The target is a farnesoic acid O-methyl transferase domain-containing protein from the mussel genus Mytilus; the sequence shown may be only one domain of it.

Target sequence: MTSLSCICIMLFKILLRINGLPLEFTITHPEDKLISTEGVSLSHVNFLQFDAKGYKDVTMSFHDAQFHIIIGGWGNTKSTLYIGELVYPPDDEYNGSLLSSSEYKQFWMSWNSFQVYVGLGNVRGNGVILYGEPQCPIKVIDATFGSNFGETLDYRVNQAG

The binder is a minibinder of 91 residues, with a helix near its start followed by four strands that matter here.

Starting binder sequence: MTQEDVQNLEVVASVVLKFPTADGSESYGFAVWRDEDGKYVANAQRNVLKIDAETGRPVPEIVEDTFEIFDTAEEAIAYIEALAAEAEAAQ

Predicted complex (target, then binder):
Amino acid sequence: MTSLSCICIMLFKILLRINGLPLEFTITHPEDKLISTEGVSLSHVNFLQFDAKGYKDVTMSFHDAQFHIIIGGWGNTKSTLYIGELVYPPDDEYNGSLLSSSEYKQFWMSWNSFQVYVGLGNVRGNGVILYGEPQCPIKVIDATFGSNFGETLDYRVNQAG
Amino acid sequence: MTQEDVQNLEVVASVVLKFPTADGSESYGFAVWRDEDGKYVANAQRNVLKIDAETGRPVPEIVEDTFEIFDTAEEAIAYIEALAAEAEAAQ
């Protein structure tokens, strides 16, 4: 009885995951990737954990024009958050070299109608580096992953919930 | 009810207020959505942002996040307007 229950639970968990694997892809500017084309819907989620590897310029846009982030901009020295349109000046910024061309760095994001968070690592709420307060309730339905200035980035999208 | 439940509903009204504090800020988000049943969901959210003195990083926290359902948009809007006025008066 116990062994049959364990087997059923393990098989069920495997079937409930998209191949049980994170989504991985590589972007070389000017390419970008609308995450819905990979079967990931953001319409009913408010959290995203992803890893990135590259020299600089992780870019993400959350649609339609809800918010945007740049991680490792300015030669991998500054990261920025833009609420609404991607228009300087940013709503928040963080100085630091957050990317590496030799290893993946972990990031998380969360959002609700009135708040956007970006943080370091893979634990929701830990290590917040960017924070924004939308003036209108945001609606996220999709996201575009990209880069700038000819940069190549490797991405892993690990969780969306 | 959670923020996830209203994320894709039609927004009817919203008010955002932000006030400085000694060690960061306090903000209020108020909104009304029309749900699938034609009811109106009013949300009142209060958030605290504290800047950690040792790291300089923000430490945000949702300290209140409440939902009320009304039969009409007028009722829901009056509700959030009253809460917004209370928040302003408390400053």

The site on the target combines strands and loops. Target residues D92 to Y94, Y117 and I129 to Y131 lie in strands, while S43 to V45, N112 to Q115 and E133 to K139 lie in loops. It offers aromatic rings (Y94, F114, Y117, Y131), acids (D92, E93, E133) and many polar groups. In the starting model, the binder's helix meets the S43 and N112 loops, and its strands cover the rest.

Every structure and every effect on binding described here is computed, read from a structure prediction model's scoring of the interface, and none is measured. Each candidate is compared with the parent, the best design so far, and replaces it only if predicted to bind better.

## N47D with L49K

Both mutations fall on binder strand 3. In the parent, N47 hydrogen-bonds to target Q115 and rests against it, while L49 lies against target Y131. N47D with L49K on the target: probable impairment, and a large one. The parent stays. Neither new side chain is placed confidently by the model. One likely factor is that K49 puts a charge where a greasy side chain met an aromatic ring, but the pair cannot be separated here.

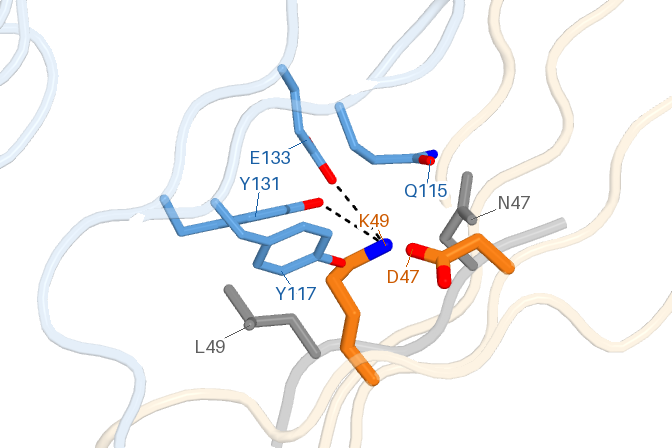
N47D and L49K in close-up, with the old side chains gray, the new ones orange and target residues Q115, Y117, Y131 and E133 blue. In every panel, a dashed line is a polar contact in that particular model; the text goes by what most predictions agree on, which may be fewer bonds.

## N43Q

N43, also on binder strand 3, makes only slight contact with target F114. N43Q on the binder: predicted binding up vs. the parent, by a clear margin, so Q43 is carried forward. Q43 now hydrogen-bonds to target S113, though binder W33 gives up its own contact with that serine. The longer side chain probably helps by bringing its polar end within reach of S113.

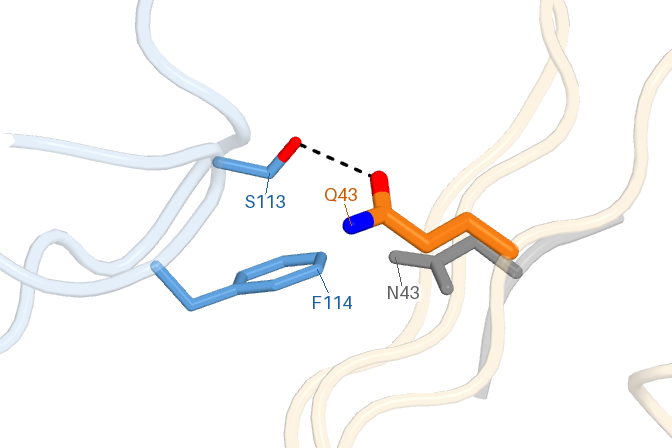
N43Q in close-up, with target residues S113 and F114.

## L49V

L49 sits against target Y131. If L49V is tested, it should come out ahead of the parent, by a clear margin, and V49 is carried forward. V49 still touches Y131. Nearby, binder N47 now hydrogen-bonds to target Y131 and E133 and leaves Q115. A plausible reason is that the smaller side chain keeps the greasy contact while leaving N47 more room.

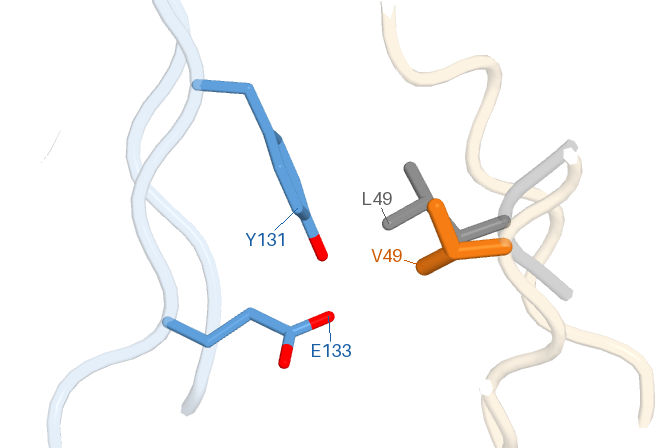
L49V in close-up, with target residues Y131 and E133.

## R57M

R57, on binder strand 4, now forms a salt bridge with target D92, and its side chain hydrogen-bonds to the backbone of target E93 and I129. It is R57M that is being evaluated, and the resulting binder is predicted to be a much looser binder of the target than the parent, which stays. M57 rests against target Y94 and I129, and binder N47 swaps its bonds to Y131 and E133 for contact with Q115. Methionine has no charge to offer D92, which probably outweighs its greasy contacts.

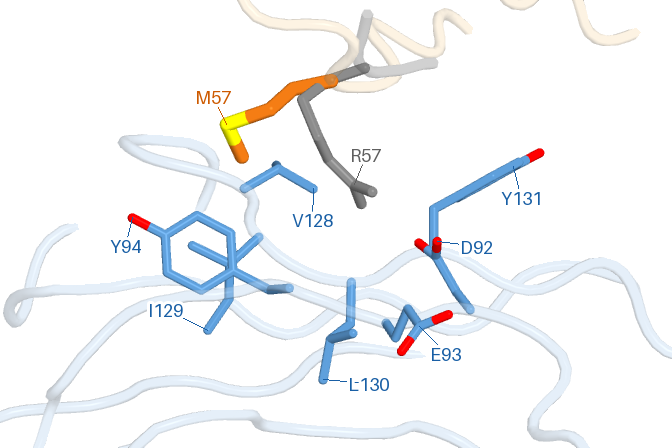
R57M in close-up, with target residues D92, E93, Y94, V128, I129, L130 and Y131.

## R57E

The same arginine, with its salt bridge to D92 and its bonds to the backbone of E93 and I129, is now exchanged for an acid. Should R57E be adopted, the target is expected to be held far more weakly, so the parent stays. E57 keeps only faint contact with target Y94 and I129. The likely cause is charge: a negative side chain now faces a target patch that holds D92 and E93.

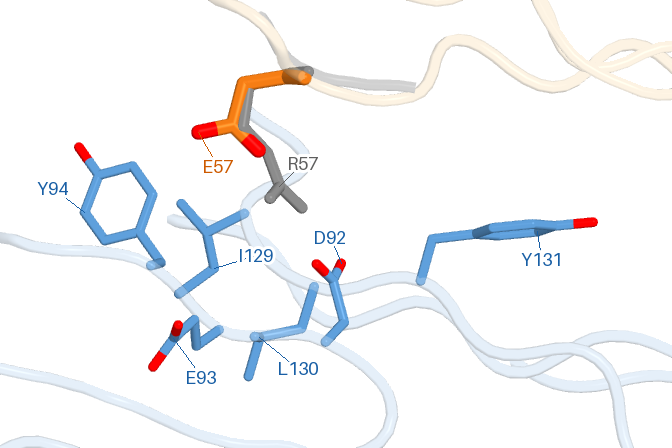
R57E in close-up, with target residues D92, E93, Y94, I129, L130 and Y131.

## Q3I with V16Q

Q3, on the binder's helix, touches target N112 and S113 and hydrogen-bonds to S113, including its backbone. V16, on strand 1, lies against target F114 and Q135. Q3I with V16Q on the target: probable impairment, again large, and the parent stays. I3 keeps only N112, while Q16 keeps its neighbors and adds hydrogen bonds to the backbone of target P134 and C136. Isoleucine cannot replace the lost hydrogen bonds at S113, which may be the larger cost, though the two mutations are not tested apart.

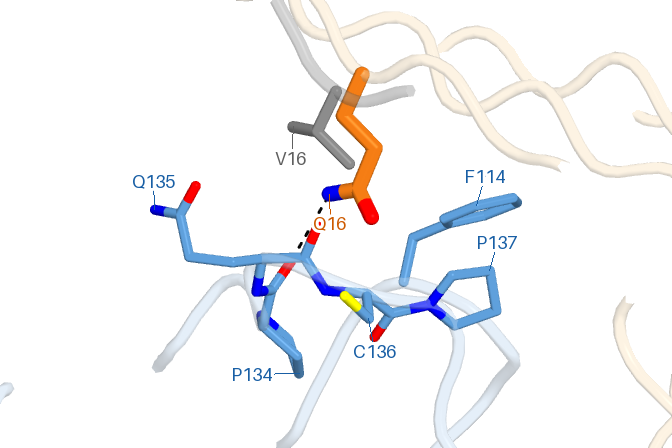
V16Q in close-up, with target residues F114, P134, Q135, C136 and P137.

## V11D with K18N

V11, in the loop after the binder's helix, lies against target P137. K18, on strand 1, forms a salt bridge with target E133. V11D with K18N on the binder: predicted binding far down vs. the parent, which stays. The model places neither new residue with confidence. Together the mutations remove a greasy contact and the positive partner of E133, and either loss could contribute.

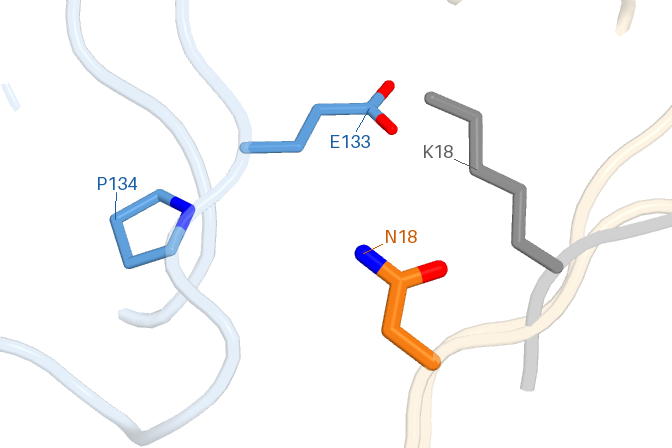
K18N in close-up, laid onto the earlier design's pose, with target residues E133 and P134.

## N47D

Here the aspartate is tried alone. N47 hydrogen-bonds to target Y131 and E133 in the parent. If N47D is tested, it should come out far behind the parent, which stays. D47 hydrogen-bonds to target Q115 instead, and binder A31 moves against F114. The probable problem is that D47 lies close to E133, and two negative charges repel.

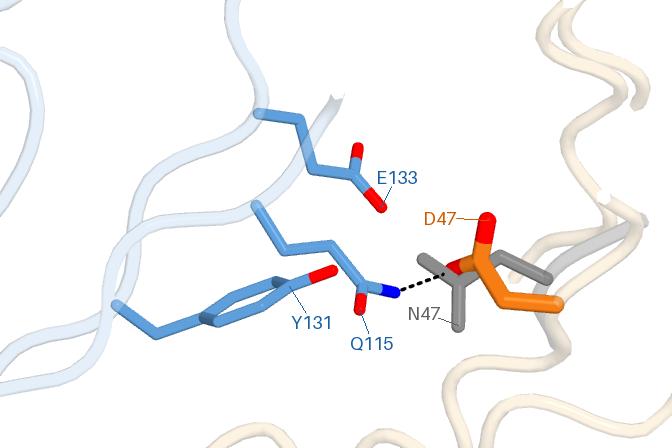
N47D in close-up, with target residues Q115, Y131 and E133.

## R57I

R57 still holds D92 by charge and the backbone of E93 and I129 by hydrogen bonds. It is R57I that is being evaluated, and the resulting binder is predicted to be a looser binder of the target than the parent, which stays; the drop is clear, but smaller than for methionine or glutamate. I57 only grazes target Y94 and V128. Like methionine, isoleucine cannot answer D92's charge, though the contacts do not explain why it fares less badly.

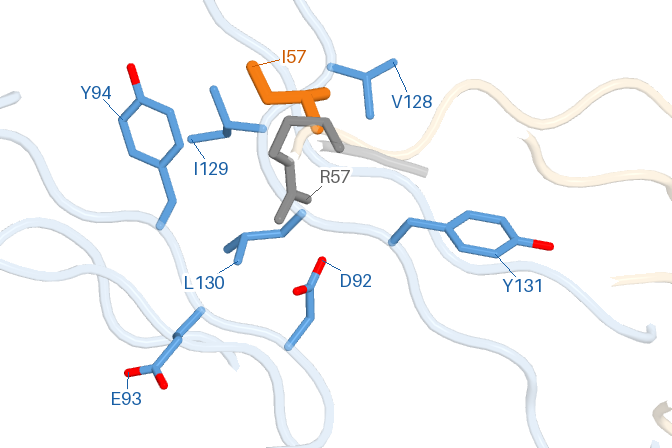
R57I in close-up, with target residues D92, E93, Y94, V128, I129, L130 and Y131.

## G29R with N47T

G29, on binder strand 2, makes slight contact with target F114, and N47 hydrogen-bonds to Y131 and E133. Should G29R and N47T be adopted together, the target is expected to be held far more weakly, and the parent stays. Neither new side chain has a confident position. Arginine is far bulkier than glycine and threonine lacks asparagine's amide, so either change may be to blame.

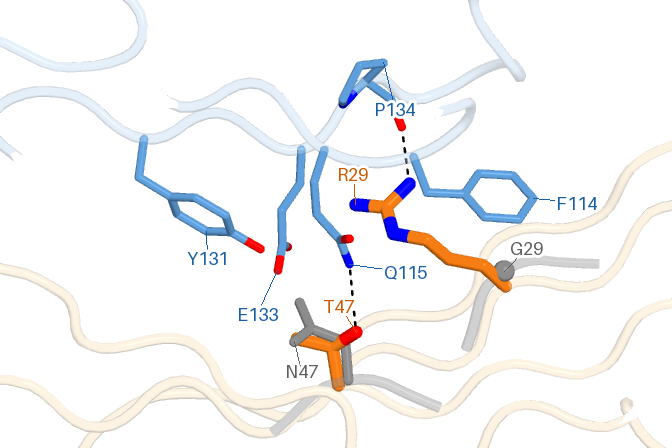
G29R and N47T in close-up, with target residues F114, Q115, Y131, E133 and P134.

## Q3H

Q3 touches target N112 and S113 and hydrogen-bonds to S113, including its backbone. Q3H on the target: probable impairment, of clear but not large size, so the parent stays. H3 keeps every one of those contacts, and binder E4 gains one with target N46. Farther off, N47 loses its hydrogen bonds to Y131 and E133. That loss may matter, but the contacts do not show why a change at position 3 would cause it.

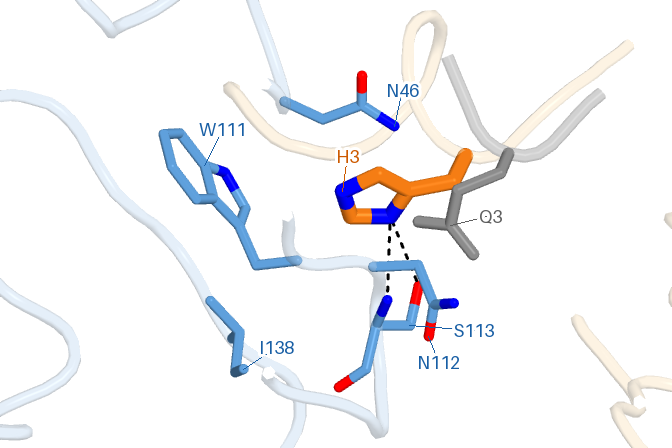
Q3H in close-up, with target residues N46, W111, N112, S113 and I138.

## Q7N with Q45N

Q7, on the binder's helix, makes only slight contacts in the parent, with target residues including H44 and V45. Q45, on strand 3, lies against target F114. Q7N with Q45N on the binder: predicted binding far up vs. the parent, and both are carried forward. N7 hydrogen-bonds to target N46, and N45 stays on F114 while hydrogen-bonding to Q115. Binder Q43 also reaches F114 and N47 regains Q115, while V11 leaves P137. Shorter amides may suit both spots, but the gain belongs to the pair.

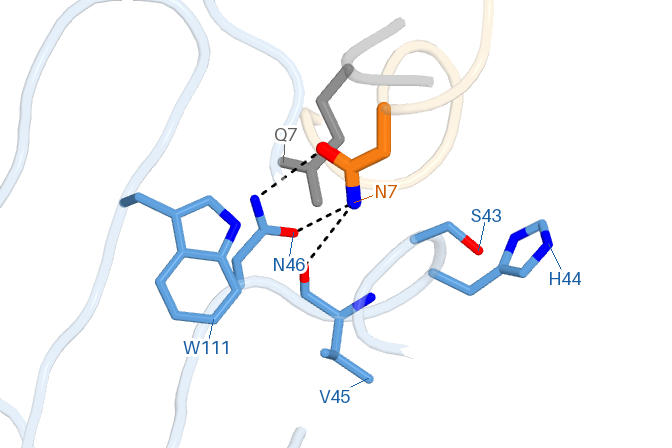
Q7N in close-up, with target residues S43, H44, V45, N46 and W111.

## A31P

A31, on binder strand 2, lies against target P137. If A31P is tested, it should come out far behind the parent, which stays. P31 touches both F114 and P137, but the whole pose shifts: N7 loses its bond to N46, N8 its bond to the backbone of S43, and V16 its contact with Q135. Proline is bulkier and more rigid than alanine, which probably disturbs the fit.

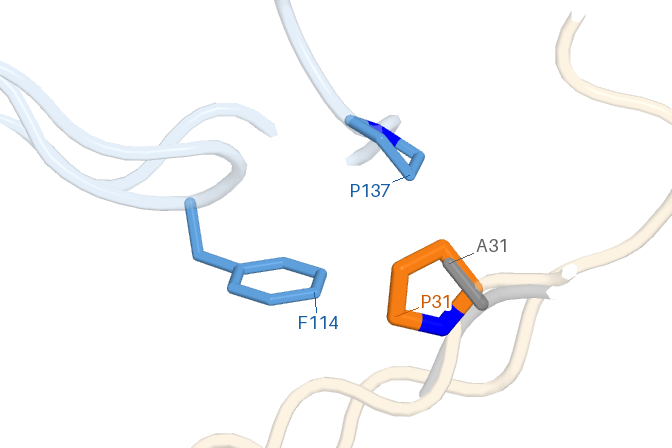
A31P in close-up, with target residues F114 and P137.

## F30Q with I62L

F30, on binder strand 2, barely meets target F114, and I62, on strand 4, lies against target Q115. It is F30Q with I62L that is being evaluated, and the resulting binder is predicted to be a looser binder of the target than the parent, by a clear margin; the parent stays. Q30 touches F114 as lightly as before, L62 has only weak contacts with N112, Q115 and Y117, and V16 loses Q135. The looser fit of L62 may contribute, but F30Q cannot be excluded.

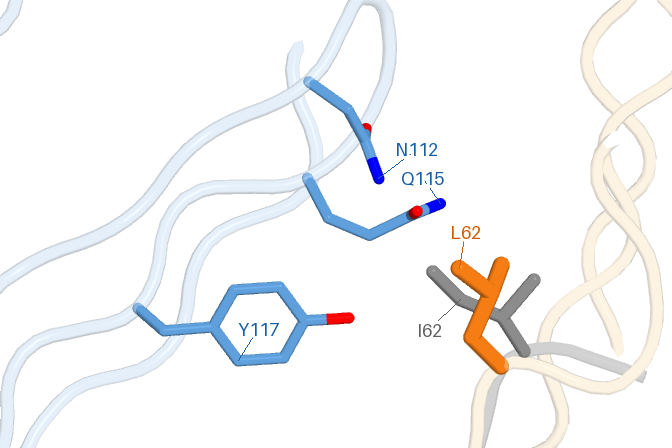
I62L in close-up, with target residues N112, Q115 and Y117.

## I62Q

The same isoleucine, resting against Q115, is now replaced alone. Should I62Q be adopted, the target is expected to be held more weakly, by a clear margin, so the parent stays. Q62 hydrogen-bonds to target N112 but gives up its contact with Q115. The new polar bond apparently does not repay the greasy surface lost.

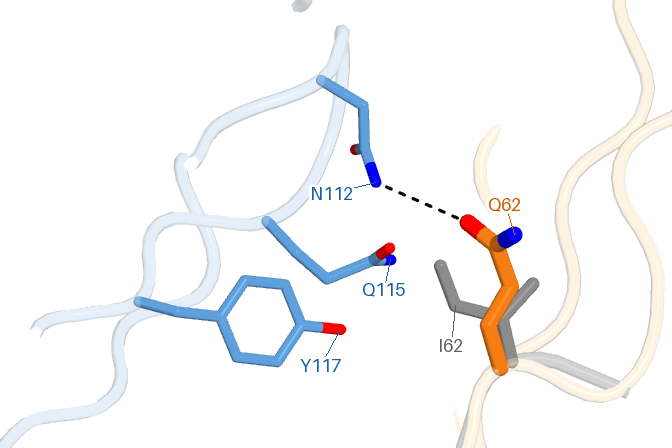
I62Q in close-up, with target residues N112, Q115 and Y117.

## Q3E with L9F

Q3 holds N112 and S113 as before, and L9, in the loop after the helix, hydrogen-bonds through its backbone to target K139. Q3E with L9F on the target: probable impairment, and a large one, so the parent stays. The model places neither new residue confidently. E3 brings a charge and F9 a bulkier ring, and the result does not show which matters more.

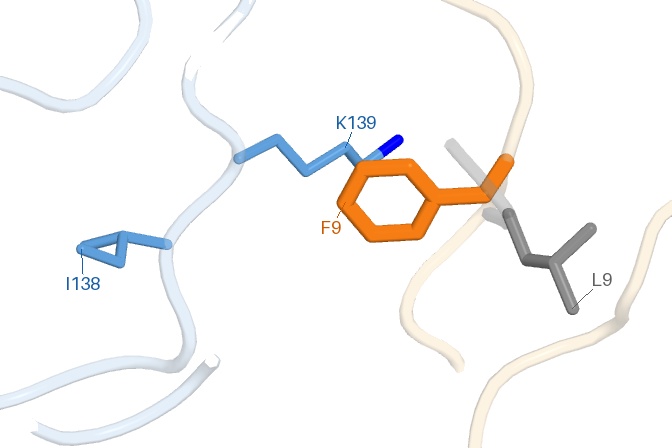
L9F in close-up, laid onto the earlier design's pose, with target residues I138 and K139.

## The final design

The best design overall is the parent that emerged from Q7N with Q45N. It carries N43Q, L49V, Q7N and Q45N, and is predicted to bind far better than the starting binder.

Final binder sequence: MTQEDVNNLEVVASVVLKFPTADGSESYGFAVWRDEDGKYVAQANRNVVKIDAETGRPVPEIVEDTFEIFDTAEEAIAYIEALAAEAEAAQ

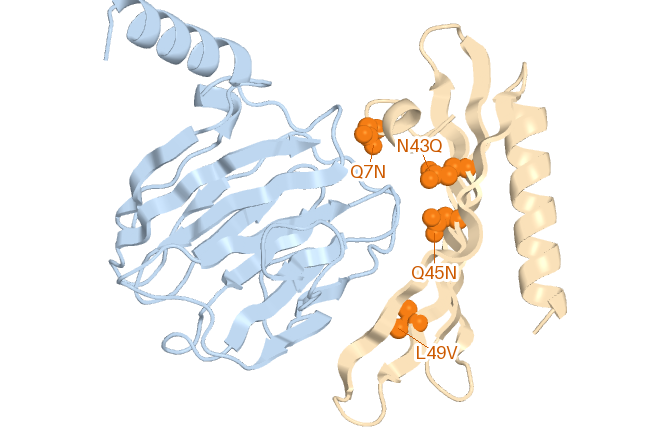
The whole final complex, with the target pale blue, the binder pale orange and the side chains that differ from the start as orange spheres.

## What this target wants from a binder

The predictions favor a positive side chain at binder position 57, where R57 pairs with D92; greasy and acidic replacements all lose. They favor a neutral amide at 47, near Y131 and E133. Aspartate alone fares far worse there, while threonine is tried only alongside G29R. Position 49 favors a compact greasy side chain against Y131, with valine ahead of leucine; lysine is tried only alongside N47D.

Around F114 to Q115, amides do well: Q43 by itself, and N45 together with N7, which meets N46. Position 62 favors isoleucine, since glutamine alone loses, as does leucine paired with F30Q. At position 3, glutamine remains the best choice, with histidine losing alone and isoleucine and glutamate losing in pairs. Alanine suits position 31, where proline shifts the pose.

K18 opposite E133 looks worth keeping, though its only replacement comes with V11D. The broad advice is to match the target's acids with positive or neutral polar groups, keep compact greasy contacts on its tyrosines, and avoid adding acids near E133 or D92, or rigid bulk in strand 2.